The target is a UspA domain-containing protein from Gammaproteobacteria.

Target sequence: MFSSVLIAVDSWEYTTDLLDLAKRVCADAKMVDLIYVDSRLPEKPEFFHYTDDFAQLVLTADTSQQQIIQDALCYLSMTAGIQAKGVLMGGDAAASIVKYAKEINCDVIIMGHRNLPAISRFFDPSIALKVLKKAHCPVLLDSTAKLDS

Starting minibinder sequence: GFSAETIRNDDGSTTFIIYDDDDPDDALEIEVSEDFESVKIKAGKNFDIRRKHPNPDEGFAFLSATHKRAKRPLYALVRPEGDSKKMRLFIRN

Computed backbone of the complex, before any changes:
């Protein structure tokens, strides 16, 4: 159904619920990218792959952002056989997601939408709305994420 | 390197014991029920659990941990082997 899928993640506590949804969308995808954006990082993207090759990138830094990407890529590979390309970028989250989606010309953007109270700091509704307003392609929002016990 | 052992418990659950070959008494123990509703972890002093994600709906348990002497995270996936009732542990480091 979708040939090129972009998955946007913001923290681990909701990532597996999102990835479990994304696996169904990605079943026949030719390309799967997974993006994490942190405003504290350089704007130039860093790329990651889950294979023996990601060890070369990990040796430079083992930051919490790199760990989120590694865990997510490993999860997709081990649970679904999906070999995704990880992307770590700086800048504004919504703008970076839209920009990268346009650069790879993806067919769909998948991202989580929190049902938590407004005091949450991670991937809040305003980021999802900004992506929806500016995206060149459909956006699938998962609002059913649960906290793992 | 790391090694793993499997114990079939009387209640139908399965225990996996993961350890560094150089310190086998300090182990990561993962006990998984047949339905993946119960996942119990006991981590030895050199192990620290980063993620634990049981998935009963899809029939697996996923976790990641660190070990004080390993440079990369340890990833473990427990799932049934094909159609069999046996549980299989996949480890990546």
């Amino acid at each position: 159904m979708f040939s090129s899928v972009l998955i946007a993640v913001d923290s681990w506590e909701y990532t597996t619920d999102l990835l479990d949804l994304a696996k169904r969308v990605c079943a026949d995808a030719k390309m799967v990218d997974l993006i994490y954006v942190d405003s504290r990082l350089p704007e130039k993207p860093e790329f990651f792959h889950y294979t023996d090759d990601f060890a070369q990138l990990v040796l430079t830094a083992d930051t919490s952002q790199q760990q989120i990407i590694q865990d997510a890529l490993c999860y997709l590979s081990m649970t679904a056989g999906i070999q995704a390309k990880g992307v770590l970028m700086g800048g504004d989250a919504a703008a970076s997601i839209v920009k990268y989606a346009k650069e790879i010309n993806c067919d769909v953007i998948i991202m989580g939408h929190r049902n938590l109270p407004a005091i949450s700091r991670f991937f809040d509704p305003s980021i999802a709305l900004k992506v929806l307003k500016k995206a060149h392609c459909p956006v699938l929002l998962d609002s059913t994420a649960k906290l793992d016990s | 390197g790391f090694s793993a052992e499997t114990i079939r418990n009387d209640d139908g659950s399965t225990t996996f014991i993961i350890y560094d070959d150089d310190d086998p008494d300090d182990a990561l123990e993962i006990e998984v029920s047949e339905d993946f509703e119960s996942v119990k972890i006991k981590a030895g002093k050199n192990f620290d659990i980063r993620r634990k994600h049981p998935n009963p709906d899809e029939g697996f348990a996923f976790l990641s941990a660190t070990h004080k002497r390993a440079k990369r995270p340890l990833y473990a996936l427990v799932r049934p082997e094909g159609d069999s009732k046996k549980m299989r542990l996949f480890i990546r480091n």

All structures and binding outcomes here are computed predictions, untested by experiment.

Is binding to the target enhanced by the binder substitution F62M?

Prediction: No, it is diminished. Neither the starting design nor this candidate can be placed reliably on the target, so contacts cannot tell us why. The starting design remains the incumbent, our best so far.

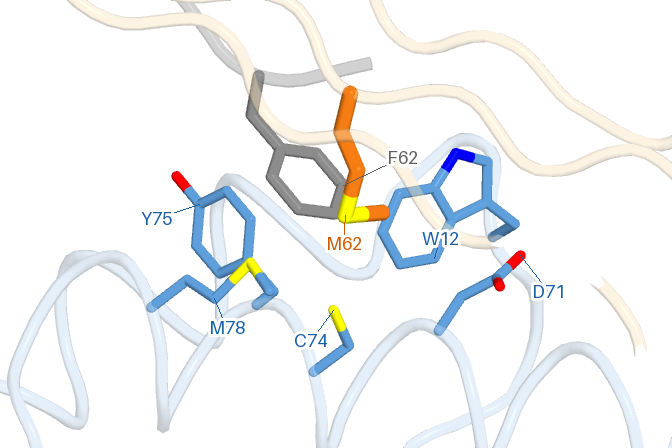
F62M with target W12, D71, C74, Y75 and M78, showing the old side chain in gray, the new one in orange and target residues in blue. In every panel, a dashed line is a polar contact in that particular model; the description keeps to bonds found in a majority of the models.

What affinity change should we expect from R51I?

Prediction: A decrease. A branched hydrocarbon replaces a long, positive side chain on the binder's fifth strand, but there is still no dependable pose to interpret. R51 stays.

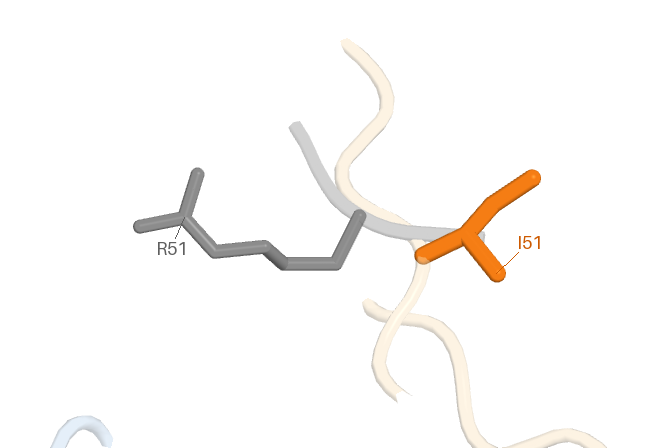
R51I, with the old binder overlaid on the new pose and no target residue close enough to draw.

Should we worry about making R51E, F62N and F90L together?

Prediction: Yes, binding is expected to worsen. The candidate reverses a charge on strand five and removes aromatic rings from strands six and eight. Its placement is uncertain too, leaving the decline unexplained, and none of the substitutions is kept.

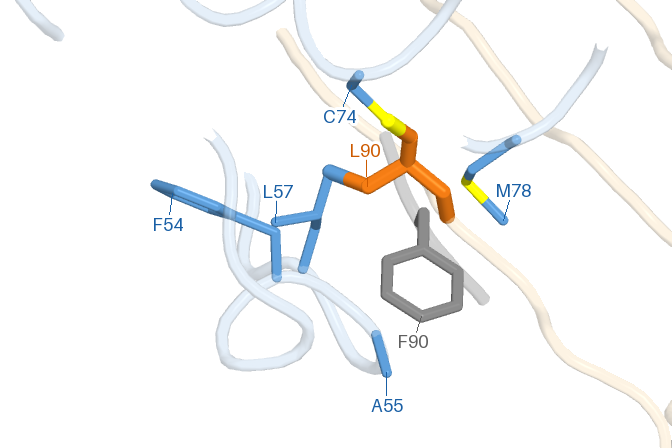
F90L, with the old binder overlaid on the new pose, beside target F54, A55, L57, C74 and M78.

How would you describe the impact of I49V on binding?

Prediction: Positive, most likely. With this strand-five side chain one carbon shorter, the binder now settles into a credible pose. V49 itself makes no lasting contact with the target, so its effect may be indirect. This candidate becomes the incumbent.

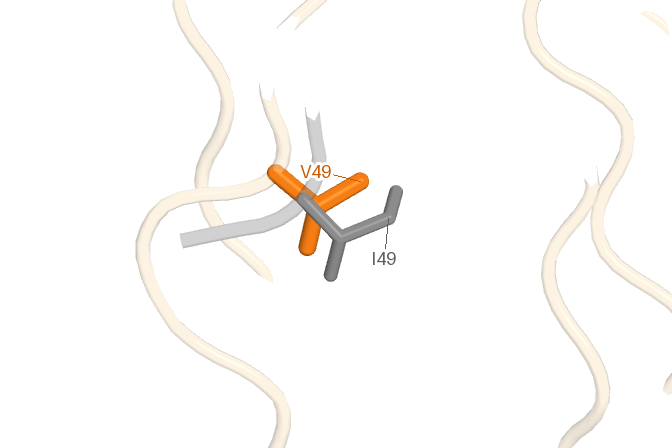
I49V, with no target residue near enough to show.

Does combining R51E, E58M and F60A enhance binding?

Prediction: No, it greatly diminishes it. In the incumbent, binder R51 rests against target W12 and forms a salt bridge with target D71. Binder E58, in a loop, pairs with target K23, though it also lies near the like charge of target D20. Binder F60, on strand six, covers target Y75 and T79.

The candidate has no reliable pose and is dropped. Losing both charge pairing and an aromatic surface could explain that, but we cannot single out one substitution.

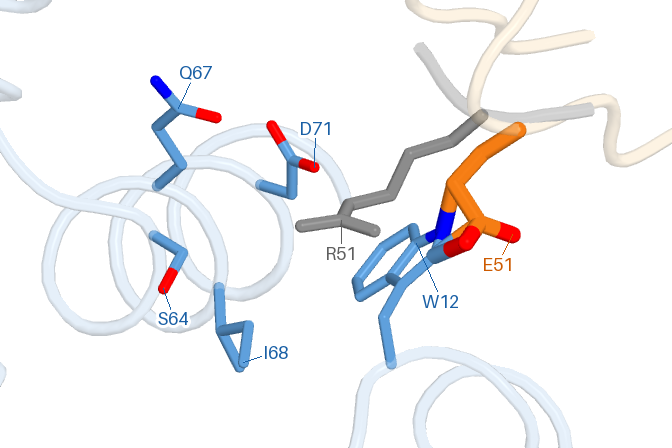
R51E beside target W12, S64, Q67, I68 and D71.

What is the expected affinity change for P73N?

Prediction: A large increase. Binder P73, on strand seven, only grazes target F54, whereas N73 hydrogen-bonds to target Q67. The pose shifts: binder Y75 gains hydrogen bonds to target Q67 and Q70 and packing against the latter, while binder R92 leaves target M78. Asparagine offers a polar amide and restores the backbone NH that proline lacks, and either may help seat the strand. P73N is carried forward.

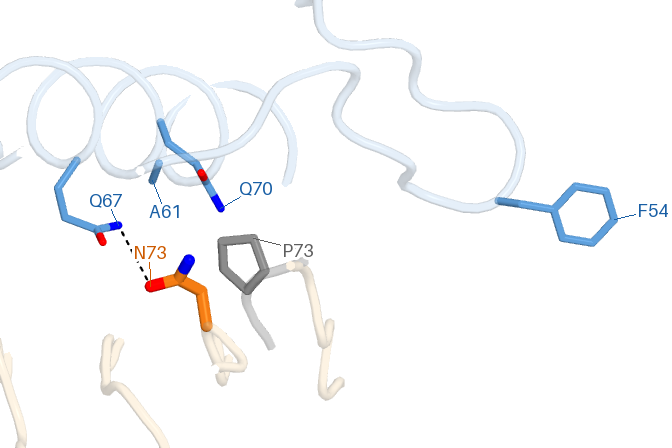
P73N with target F54, A61, Q67 and Q70.

Is Y75K in the binder any cause for concern?

Prediction: Yes, binding should be far weaker. This strand-seven tyrosine hydrogen-bonds to Q67, Q70 and D71 on a target helix and lies against target Q70, D71, C74 and M78. With lysine, no convincing pose remains. A positive charge might seem suited to target D71, but a flexible chain apparently cannot replace the ring and its hydroxyl. The incumbent stands.

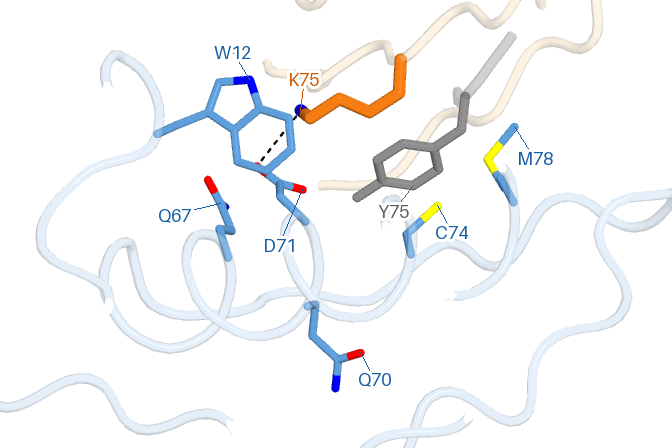
Binder Y75K among target W12, Q67, Q70, D71, C74 and M78.

What impact would you expect from Y75F at the same position?

Prediction: Strongly negative, most likely. Phenylalanine still leans on target D71 and C74, but loses the hydrogen bonds and the remaining packing. As the pose shifts, binder N73 loses its bond to target Q67 and binder F90 leaves target M78. Only the hydroxyl has been removed, which suggests that a ring alone cannot hold this polar stretch of helix. We keep the tyrosine.

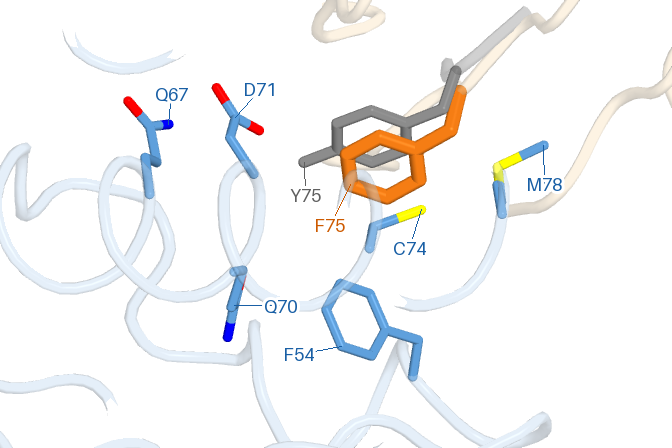
Binder Y75F among target F54, Q67, Q70, D71, C74 and M78.

Is binding enhanced when R8E, A43P and P54A come together?

Prediction: Yes, it is enhanced. These positions lie on strand one, in a loop and on strand five, respectively, and none consistently touches the target before or after. Elsewhere, binder R92 regains target M78, while binder Y75 and F90 lose their packing against target Q70 and M78, respectively. These contacts do not clearly explain the gain. All three substitutions enter the incumbent.

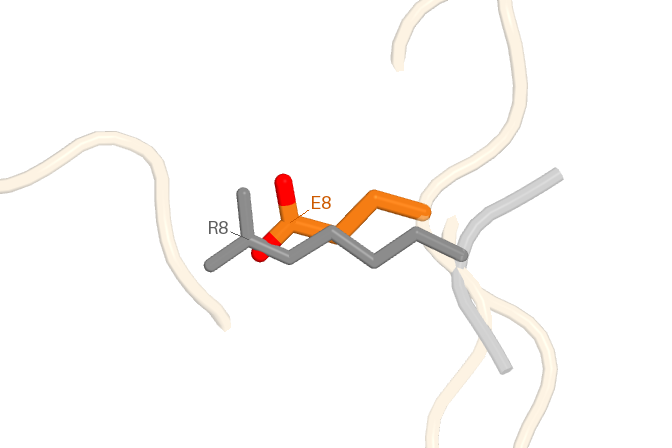
R8E, with no target residue within drawing range.

How should affinity change with N55S?

Prediction: It should fall sharply. Binder N55, on strand five, hydrogen-bonds to target D20, while serine makes no stable contact, probably because it is too short to reach the carboxylate. New packing of binder F62 against target M78 and binder Y75 against target Q70 does not appear to compensate. N55 stays.

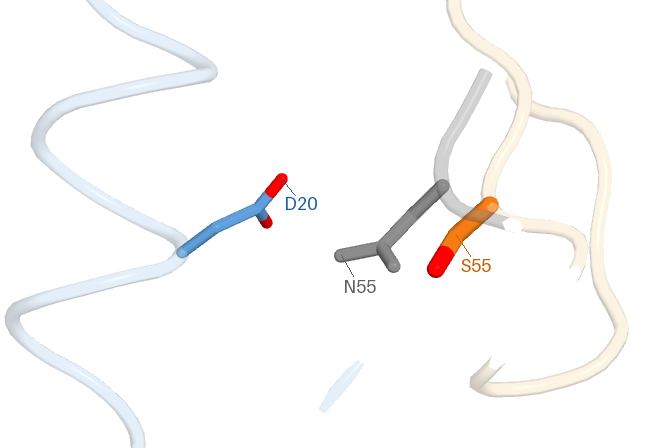
N55S beside target D20.

Should a candidate carrying R51I, H53W and N73V worry us?

Prediction: Yes, binding is expected to worsen greatly. Binder R51 gives up hydrogen bonds to target T16 and the target E13 backbone, and isoleucine lies against target D71 instead. On the same strand, binder H53 hydrogen-bonds to target T16, D20 and Y75; tryptophan keeps the latter two bonds and adds packing against target D17. Binder V73 merely brushes target Q67, where asparagine made a hydrogen bond.

The pose also moves, and binder R92 loses target Y50 and M78. Lost polar contacts are a plausible cause, though the substitutions' effects cannot be separated. The incumbent is unchanged.

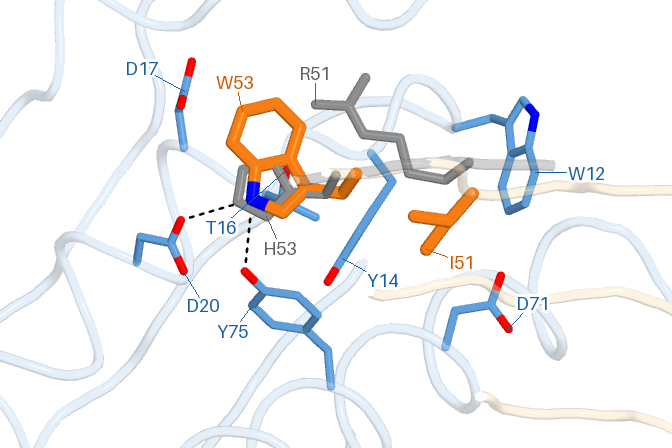
H53W and R51I with target W12, Y14, T16, D17, D20, D71 and Y75.

How would you judge the effect of R79E?

Prediction: Very negative, most likely. Binder R79, on strand seven, hydrogen-bonds to the backbone of target T79. Glutamate cannot donate such a bond and finds no steady partner, which may account for the loss. Binder R88 picks up a bond to the backbone of target M78, but binder R92 stops packing against that residue. We retain R79.

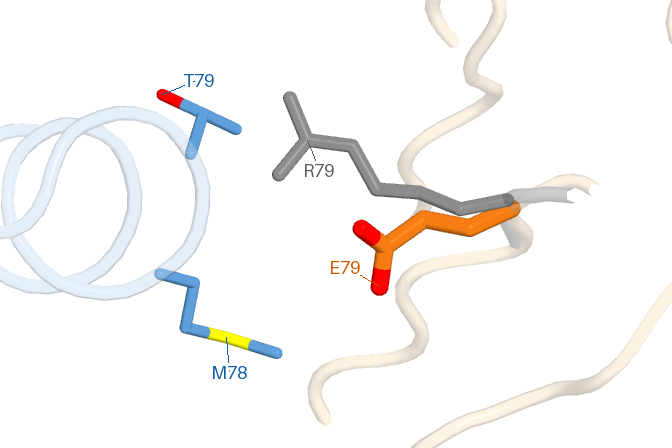
R79E near target M78 and T79.

Does D20A in the binder enhance binding?

Prediction: Yes, it does. Neither aspartate nor alanine at this strand-two position holds a contact with the target, but the backbone of binder N93 gains a hydrogen bond to target Y50. The benefit is presumably indirect, and the candidate becomes the incumbent.

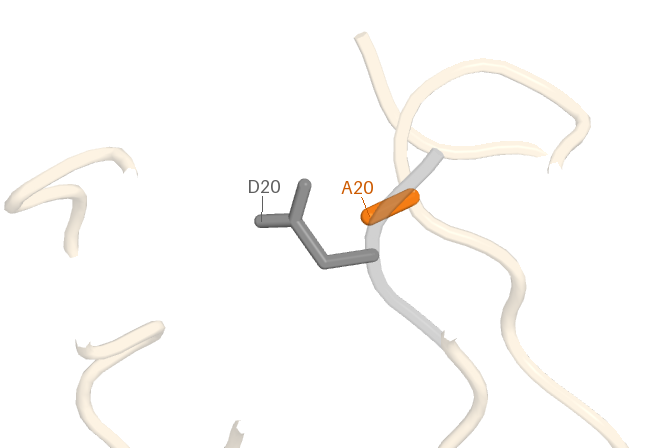
Binder D20A, with no target residue close enough to appear.

What change in affinity do you expect for R51L?

Prediction: A decrease. In this incumbent, binder R51 lies against target T16 and D148 and forms a salt bridge with the latter. Leucine nestles against target W12 and T16 but cannot pair charges. Elsewhere, binder F62 gains packing against target M78, and binder S64 and Y75 gain hydrogen bonds to target D71 and Q67, respectively. Arginine's polar reach seems to be worth more than these gains, and R51 stays.

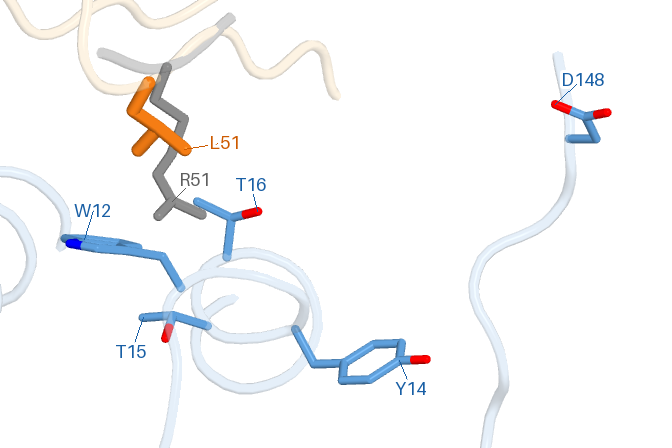
R51L with target W12, Y14, T15, T16 and D148.

Need we be concerned about combining D48V, T66D and N73T?

Prediction: Yes, binding should be much weaker. Binder position 48, on strand five, has no regular target contact either way. On strand six, T66D removes a glancing contact with target L59. Binder N73 rests on target L59 and hydrogen-bonds to target Q67, whereas threonine only skims target Q70. The bond from binder N93 to target Y50 also disappears. Losing N73 is a reasonable suspect, but this candidate does not isolate it. The incumbent holds.

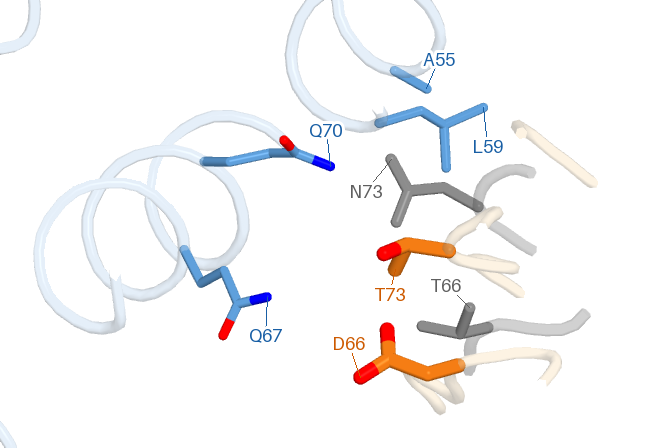
N73T and T66D with target A55, L59, Q67 and Q70.

The best design overall carries R8E, D20A, A43P, I49V, P54A and P73N. It has a confidently modelled interface and is predicted to bind far better than the starting design.

Final sequence: GFSAETIENDDGSTTFIIYADDDPDDALEIEVSEDFESVKIKPGKNFDVRRKHANPDEGFAFLSATHKRAKRNLYALVRPEGDSKKMRLFIRN

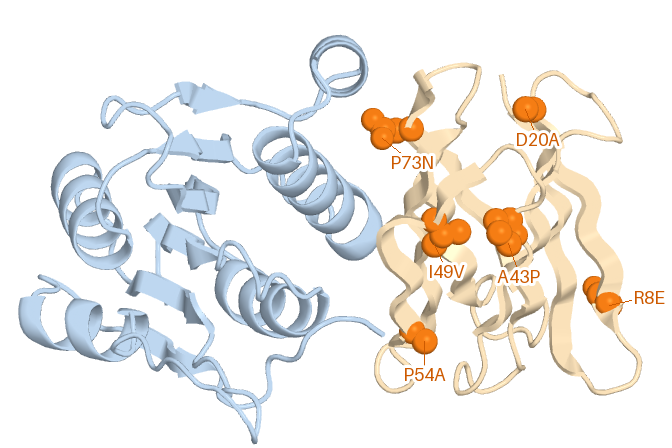
The final complex, with the target in pale blue, the binder in pale orange and side chains that differ from the start as orange spheres.

So what does this target want from a binder? The predictions favor strands that present well-placed polar groups to its helices. On strand seven, that means asparagine at binder position 73 for target Q67, and tyrosine at 75, hydroxyl included, for target Q70, D71 and C74. On strand five, they favor asparagine at 55 for target D20 and arginine at 51, whose partners vary but end as target T16 and D148. Arginine is also preferred to glutamate at binder position 79, although its backbone bond is not among the final contacts.

Other binder residues support the modelled interface, with less evidence for their individual roles. H53 hydrogen-bonds to target T16, D20 and Y75, while binder R50 and E58 pair with target D71 and K23, respectively. Binder F60, F62, L77 and R92 together cover the patch formed by target Y75, M78 and T79.

The predictions argue against shortening the key polar side chains, reversing the charge at binder position 79, or trading hydrogen bonds and salt bridges for hydrophobic packing alone. They also reward some substitutions at positions with no steady target contact, so those deserve attention too.